# Designing a minibinder against a Brevundimonas aspartic protease

The target is a retropepsin-like aspartic protease from Brevundimonas sp., possibly one domain of the full protein.

Target sequence: MNLRSVSIAAAVVTLIAGAAGSPPSATAQDLPTYLGQYGYVGVPLTKLPTGHETVSVTINGVEGRFVLDSGAGGTVVHSASLDKFSLEVPEGEGVRSSGAGGEITLHRVPVASFQIDDLILDIDEIHALDLSAVVALLSVAAESDIDGVIGQDVLTRFEGVLDARSQTLFLRPSAAAAADPSPIRP

Starting design, a 92-residue minibinder: SEHVTGADVRVRGRTVTITIPNGNIFTFIYPENLRDGEVRTVPGTARLADAPDEEIPALFIIRKEGDYLFITIKYRETDGRFRRLSLVLEKD

The site includes the target's helical residues Ala136, Leu137, Ser139, Val140 and Ala141, and its loop residues Pro49, Thr50, Glu143, Ser144 and Asp145. The starting binder meets them with its β-strands and also contacts the target's N-terminal stretch, between Met1 and Leu15.

All structures and outcomes here are computational estimates, and none has been measured. Every replacement is in the binder, and each candidate is built on and compared with the working design, the best so far.

## 1. p.Val4Gln + p.Ala58Met + p.Tyr75Met

What follows from changing these residues at the fringe of the interface?

The predicted effect is strongly negative. Binder loop residue Val4 only grazes target Ser5, while strand residues Ala58 and Tyr75 brush target Leu137 and Val140. The candidate cannot be placed reliably on the target. Such light contacts do not explain the loss. The binder's own fold may be disturbed, but no single replacement can be blamed.

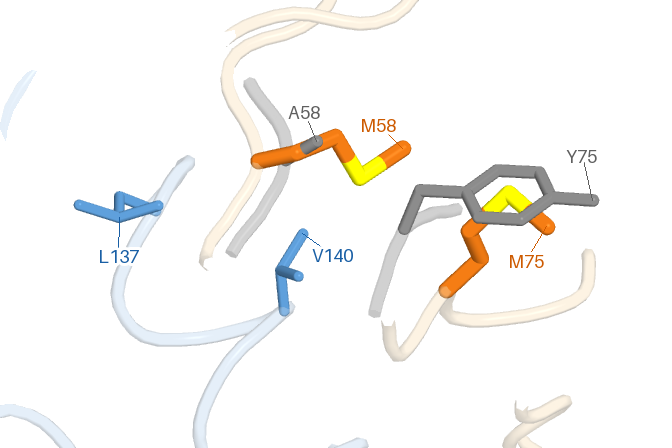
p.Tyr75Met and p.Ala58Met laid onto the earlier pose near target Leu137 and Val140, with old side chains gray, new ones orange and target residues blue. Here and below, any dashes link polar atoms that lie close in one sampled model; the text goes by what most predictions agree on, which may be fewer bonds.

## 2. p.Ala7Val + p.Ile61Met + p.Lys91Ser

How does the binder respond to one strand replacement and two loop replacements?

The combination is expected to hurt. Binder Ile61, in strand 5, rests against target Pro49, while Ala7 and Lys91 skim the target's N-terminus. None of the new residues keeps a consistent contact. The binder also shifts, and its Val9, Val11 and Val16 leave target Leu3. Losing the nonpolar contact with Pro49 is a plausible cause, though this candidate does not isolate it.

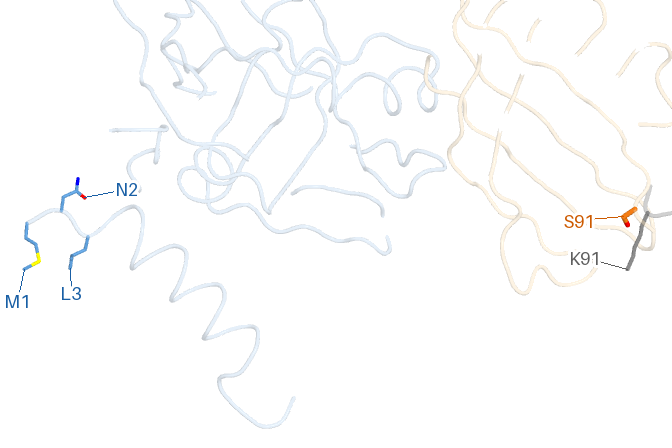
p.Lys91Ser with target Met1, Asn2 and Leu3.

## 3. p.Val9Leu + p.Phe82Tyr + p.Lys91Asn

What does a hydroxyl on the ring at position 82 do alongside two other replacements?

Predicted binding is about unchanged. In strand 7, binder Tyr82 lies against target Ser139, Val140, Glu143 and Ser144 just as Phe82 does, and adds a hydrogen bond to target Asp145. Binder Leu9 and Asn91 lose their predecessors' N-terminal contacts. Elsewhere, binder Thr41 loses its hydrogen bond to target Pro49, and packing loosens at binder Arg84 and Leu89. Gains and losses may cancel. The working design stays as it is.

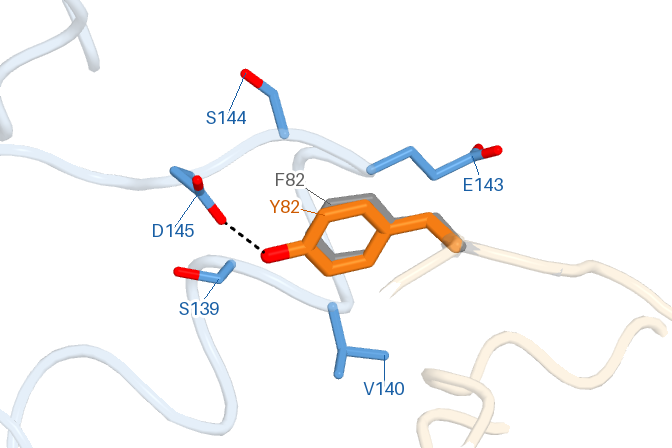
p.Phe82Tyr with target Ser139, Val140, Glu143, Ser144 and Asp145, the old binder laid onto the new pose.

## 4. p.Pro57Met

How does a flexible side chain compare with proline in strand 5?

The predicted effect is neutral. Binder Pro57 touches Ala136 and Leu137 on the target helix. Met57 keeps only Leu137, which binder Pro43 now also reaches. One nonpolar contact seems to substitute for another, and the replacement is not kept.

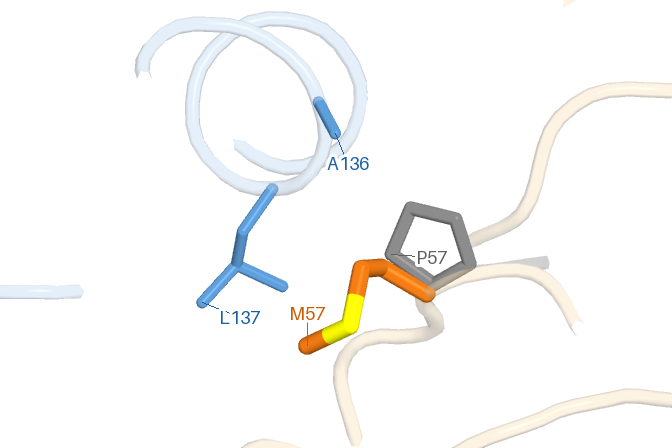
p.Pro57Met with target Ala136 and Leu137.

## 5. p.Ala7Gln

What does a longer, polar residue do in this loop?

It is expected neither to help nor to hurt. Binder Ala7 hardly reaches target Ser5, whereas Gln7 sits against it and hydrogen-bonds to it through the backbone. An exposed hydrogen bond competes with water, which may explain the lack of gain. Ala7 stays.

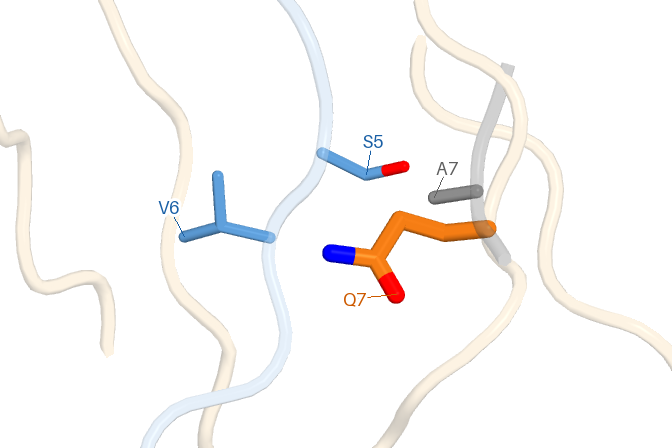
p.Ala7Gln with target Ser5 and Val6.

## 6. p.Leu59Ser

What happens with a small polar side chain at position 59?

It is predicted to impair binding severely. From strand 5, binder Leu59 spans Pro49 and Thr50 on a target loop and Leu137 and Ala141 on the helix. With serine, no dependable arrangement of the complex emerges. Serine is probably too short and too polar to fill this largely hydrophobic space.

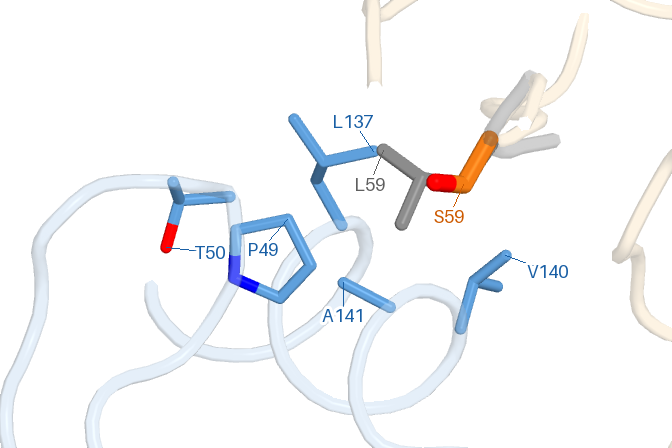
p.Leu59Ser with target Pro49, Thr50, Leu137, Val140 and Ala141.

## 7. p.Lys74Ile

How does a branched hydrophobic residue fare in place of this lysine?

The replacement is expected to hurt badly. Binder Lys74, in strand 6, hydrogen-bonds to the backbone of target Ala141 and lies along target Glu143, forming a salt bridge with it. The isoleucine candidate has no credible docked position. Its side chain offers neither a hydrogen-bond donor nor a charge, which likely accounts for the loss.

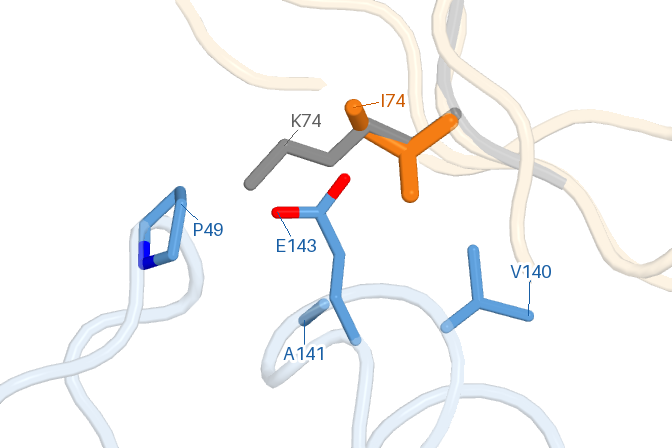
p.Lys74Ile laid onto the earlier pose, with target Pro49, Val140, Ala141 and Glu143.

## 8. p.Leu89His

What is the effect of histidine on a strand facing the target's N-terminus?

The predicted effect is positive, and this candidate becomes the working design. Binder Leu89, in strand 7, contacts target Leu3, Arg4 and Ser5, whereas His89 has no lasting partner on the target. The pose moves, and binder Val9, Val11 and Val16 release target Leu3.

Lost contacts alone do not explain a gain, but they suggest that the N-terminal stretch is dispensable. Candidate 2 loses the same valine contacts and fares worse, so releasing Leu3 is no guarantee of improvement.

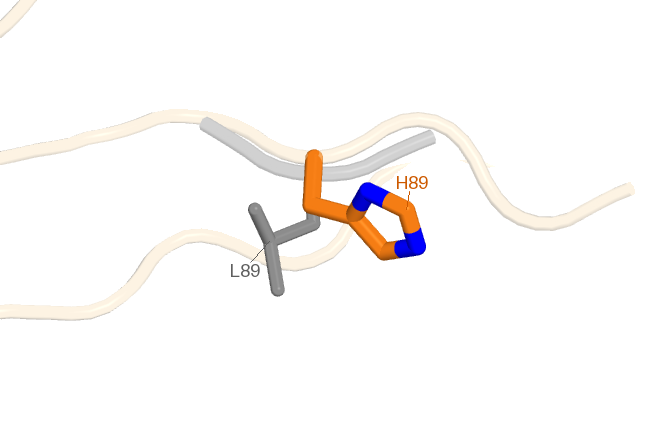
p.Leu89His, the old binder laid onto the new pose, with no target residue near enough to draw.

## 9. p.Arg63Trp

What comes of exchanging a charged residue for a bulky aromatic one in strand 5?

The predicted effect is sharply negative. Neither binder Arg63 nor Trp63 holds a persistent contact with the target, so the contacts leave this result unexplained. An indirect effect on the binder's structure or charge is possible.

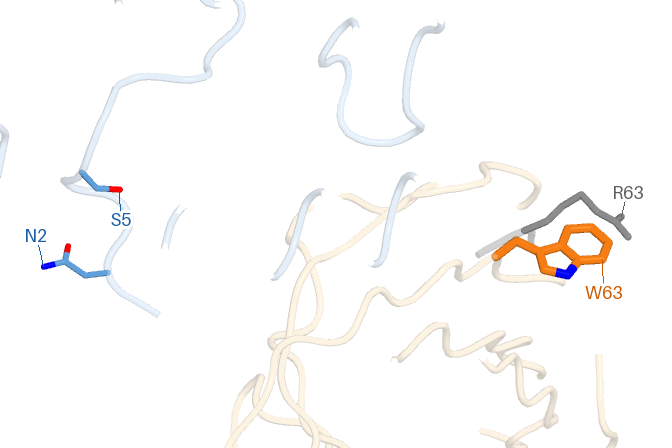
p.Arg63Trp with target Asn2 and Ser5.

## 10. p.Phe82Leu

How does leucine compare with phenylalanine at position 82?

Leucine is predicted to impair binding greatly. Binder Phe82 covers target Ser139, Val140, Glu143 and Ser144, where the helix gives way to a loop. With Leu82, the binder's placement becomes uncertain. Since tyrosine preserves these contacts in candidate 3, the surface appears to need a broad, flat ring.

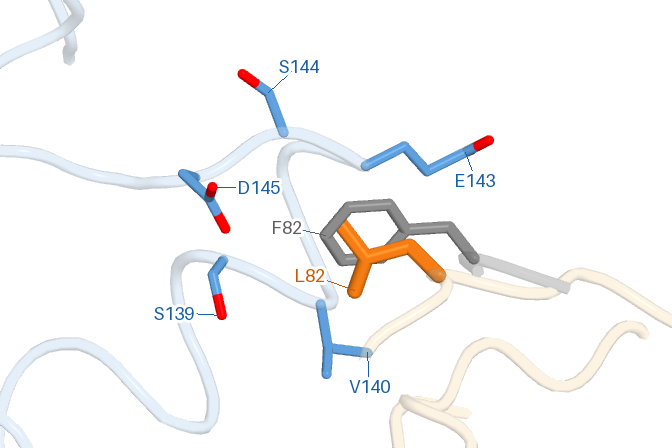
p.Phe82Leu with target Ser139, Val140, Glu143, Ser144 and Asp145.

## 11. p.Leu59Arg

What about a long, charged side chain at position 59?

Arginine is expected to hurt a great deal. Binder Leu59 nestles among target Pro49, Thr50, Leu137 and Ala141, and the Arg59 candidate yields no trustworthy complex. Arginine would bring a bulky charge into mostly nonpolar surroundings. Together with the serine result, this suggests a need for a medium-sized hydrophobic residue.

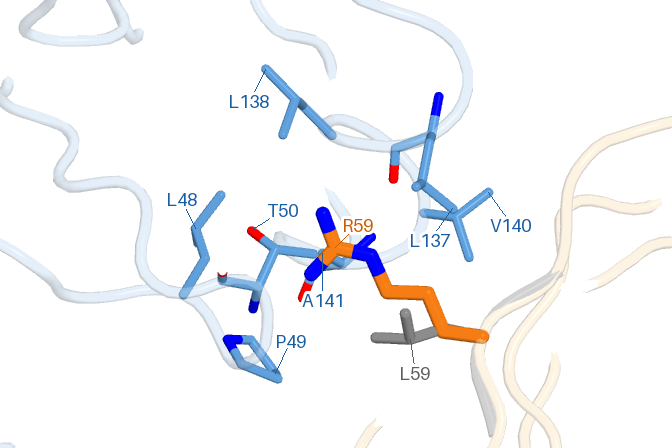
p.Leu59Arg laid onto the earlier pose, with target Leu48, Pro49, Thr50, Leu137, Leu138, Val140 and Ala141.

## 12. p.Phe70Arg + p.Lys74Trp + p.Arg76Asn

How do these replacements along strand 6 act together?

Their predicted effect is heavily negative. Binder Phe70 has no regular target contact in the working design, but Lys74 engages target Ala141 and Glu143, and Arg76 forms a salt bridge with target Asp145. The candidate finds no convincing pose. Removing the positive charges opposite these acids is a likely cause, consistent with candidate 7, though the individual effects cannot be separated.

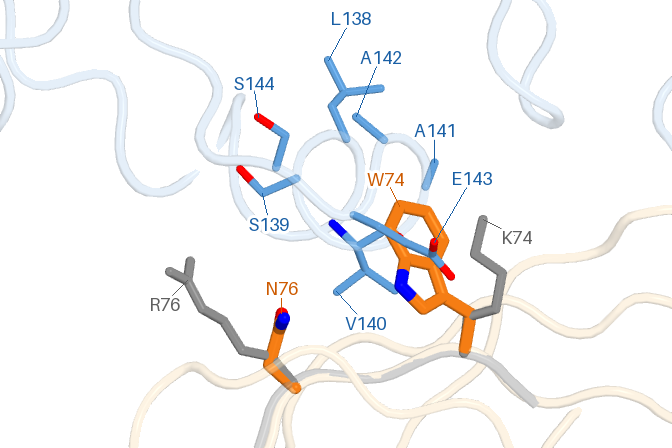
p.Lys74Trp and p.Arg76Asn laid onto the earlier pose, with target Leu138 through Ser144.

## 13. p.Phe82Ile

How does a β-branched side chain perform at position 82?

The expected harm to binding is large. Binder Phe82 lies across target Ser139, Val140, Glu143 and Ser144, but with Ile82 the complex cannot be modelled with confidence. Isoleucine suits strands and is hydrophobic, yet it fares like leucine, which strengthens the inference that the aromatic ring matters.

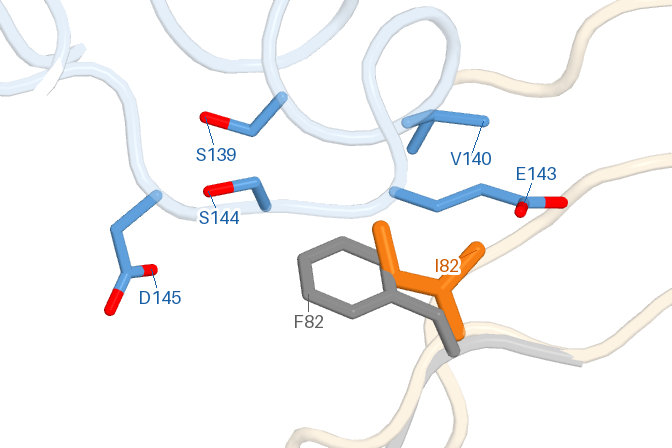
p.Phe82Ile laid onto the earlier pose, with target Ser139, Val140, Glu143, Ser144 and Asp145.

## 14. p.Lys74Arg

What changes when one basic residue replaces another?

Arginine is predicted to improve binding and enters the working design. Binder Arg74 retains the hydrogen bond to the backbone of target Ala141, as well as the packing and salt bridge with target Glu143. It gives up lysine's packing against Ala141, while binder Arg84 gains packing against Glu143. The broad guanidinium group may satisfy the carbonyl and carboxylate with better geometry, an option that isoleucine and tryptophan lack.

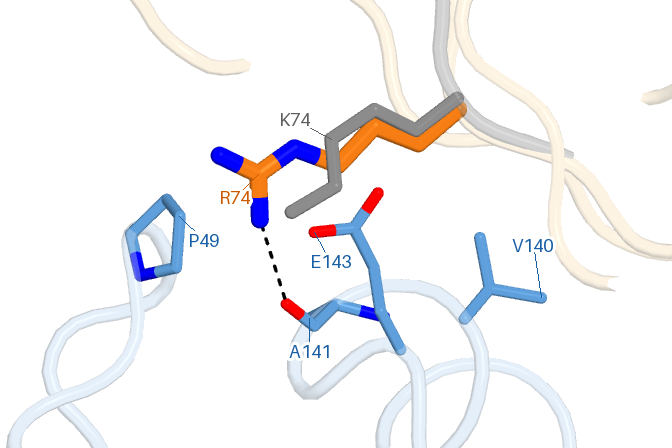
p.Lys74Arg with target Pro49, Val140, Ala141 and Glu143.

## 15. p.Thr41Pro + p.Pro57Val + p.Val88His

What results from adding a proline to strand 4, removing one from strand 5 and placing histidine in strand 7?

The combination is expected to help and is carried forward. Binder Thr41 touches target Pro49, while Pro41 reaches Thr50 as well. Binder Val57 keeps proline's contacts with target Ala136 and Leu137. Neither valine nor histidine at binder position 88 engages the target consistently. Binder Pro43 gains contact with target Leu137, and binder Arg84 loses its packing against target Glu143 but keeps the salt bridge. Wider nonpolar coverage may explain the gain, though no one replacement can take the credit.

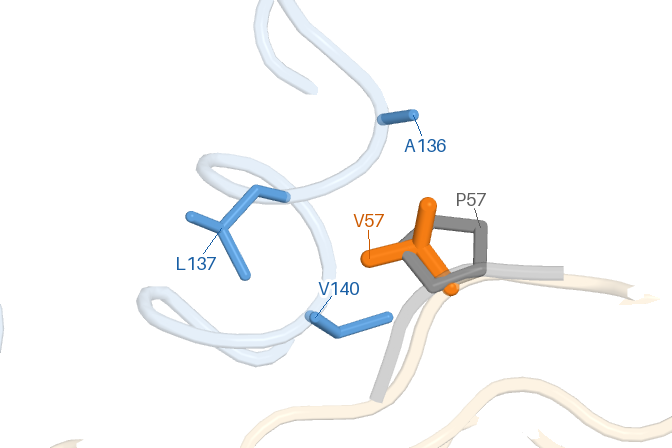
p.Pro57Val with target Ala136, Leu137 and Val140.

## The resulting design

Candidate 15 is the best overall, carrying p.Thr41Pro + p.Pro57Val + p.Lys74Arg + p.Val88His + p.Leu89His. It is predicted to bind far better than the starting design, with a confidently modelled interface.

Final sequence: SEHVTGADVRVRGRTVTITIPNGNIFTFIYPENLRDGEVRPVPGTARLADAPDEEIVALFIIRKEGDYLFITIRYRETDGRFRRLSLHHEKD

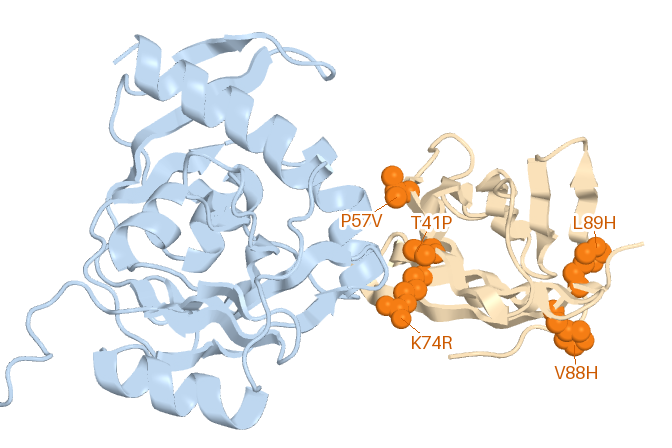
The whole final complex, with the target pale blue, the binder pale orange and side chains that differ from the start as orange spheres.

## What this target wants from a binder

The predictions favor nonpolar coverage of target Pro49, Thr50, Ala136, Leu137 and Ala141. Binder Leu59 is central, surrounded by Pro41, Pro43, Val57 and Ile61, with some latitude at position 57. They also favor an aromatic ring at binder position 82, lying across target Ser139, Val140, Glu143 and Ser144.

Positive charges complete the modelled interface. Arginine is preferred at binder position 74, where it meets target Glu143 and the Ala141 backbone. Binder Arg84 also pairs with target Glu143, and binder Arg76 with target Asp145.

The predictions argue against small polar or charged residues at binder position 59, aliphatic residues at 82, loss of the charge at 74, and tryptophan at 63 despite its lack of contacts. They give little reason to pursue the target's N-terminal stretch, which the final interface does without.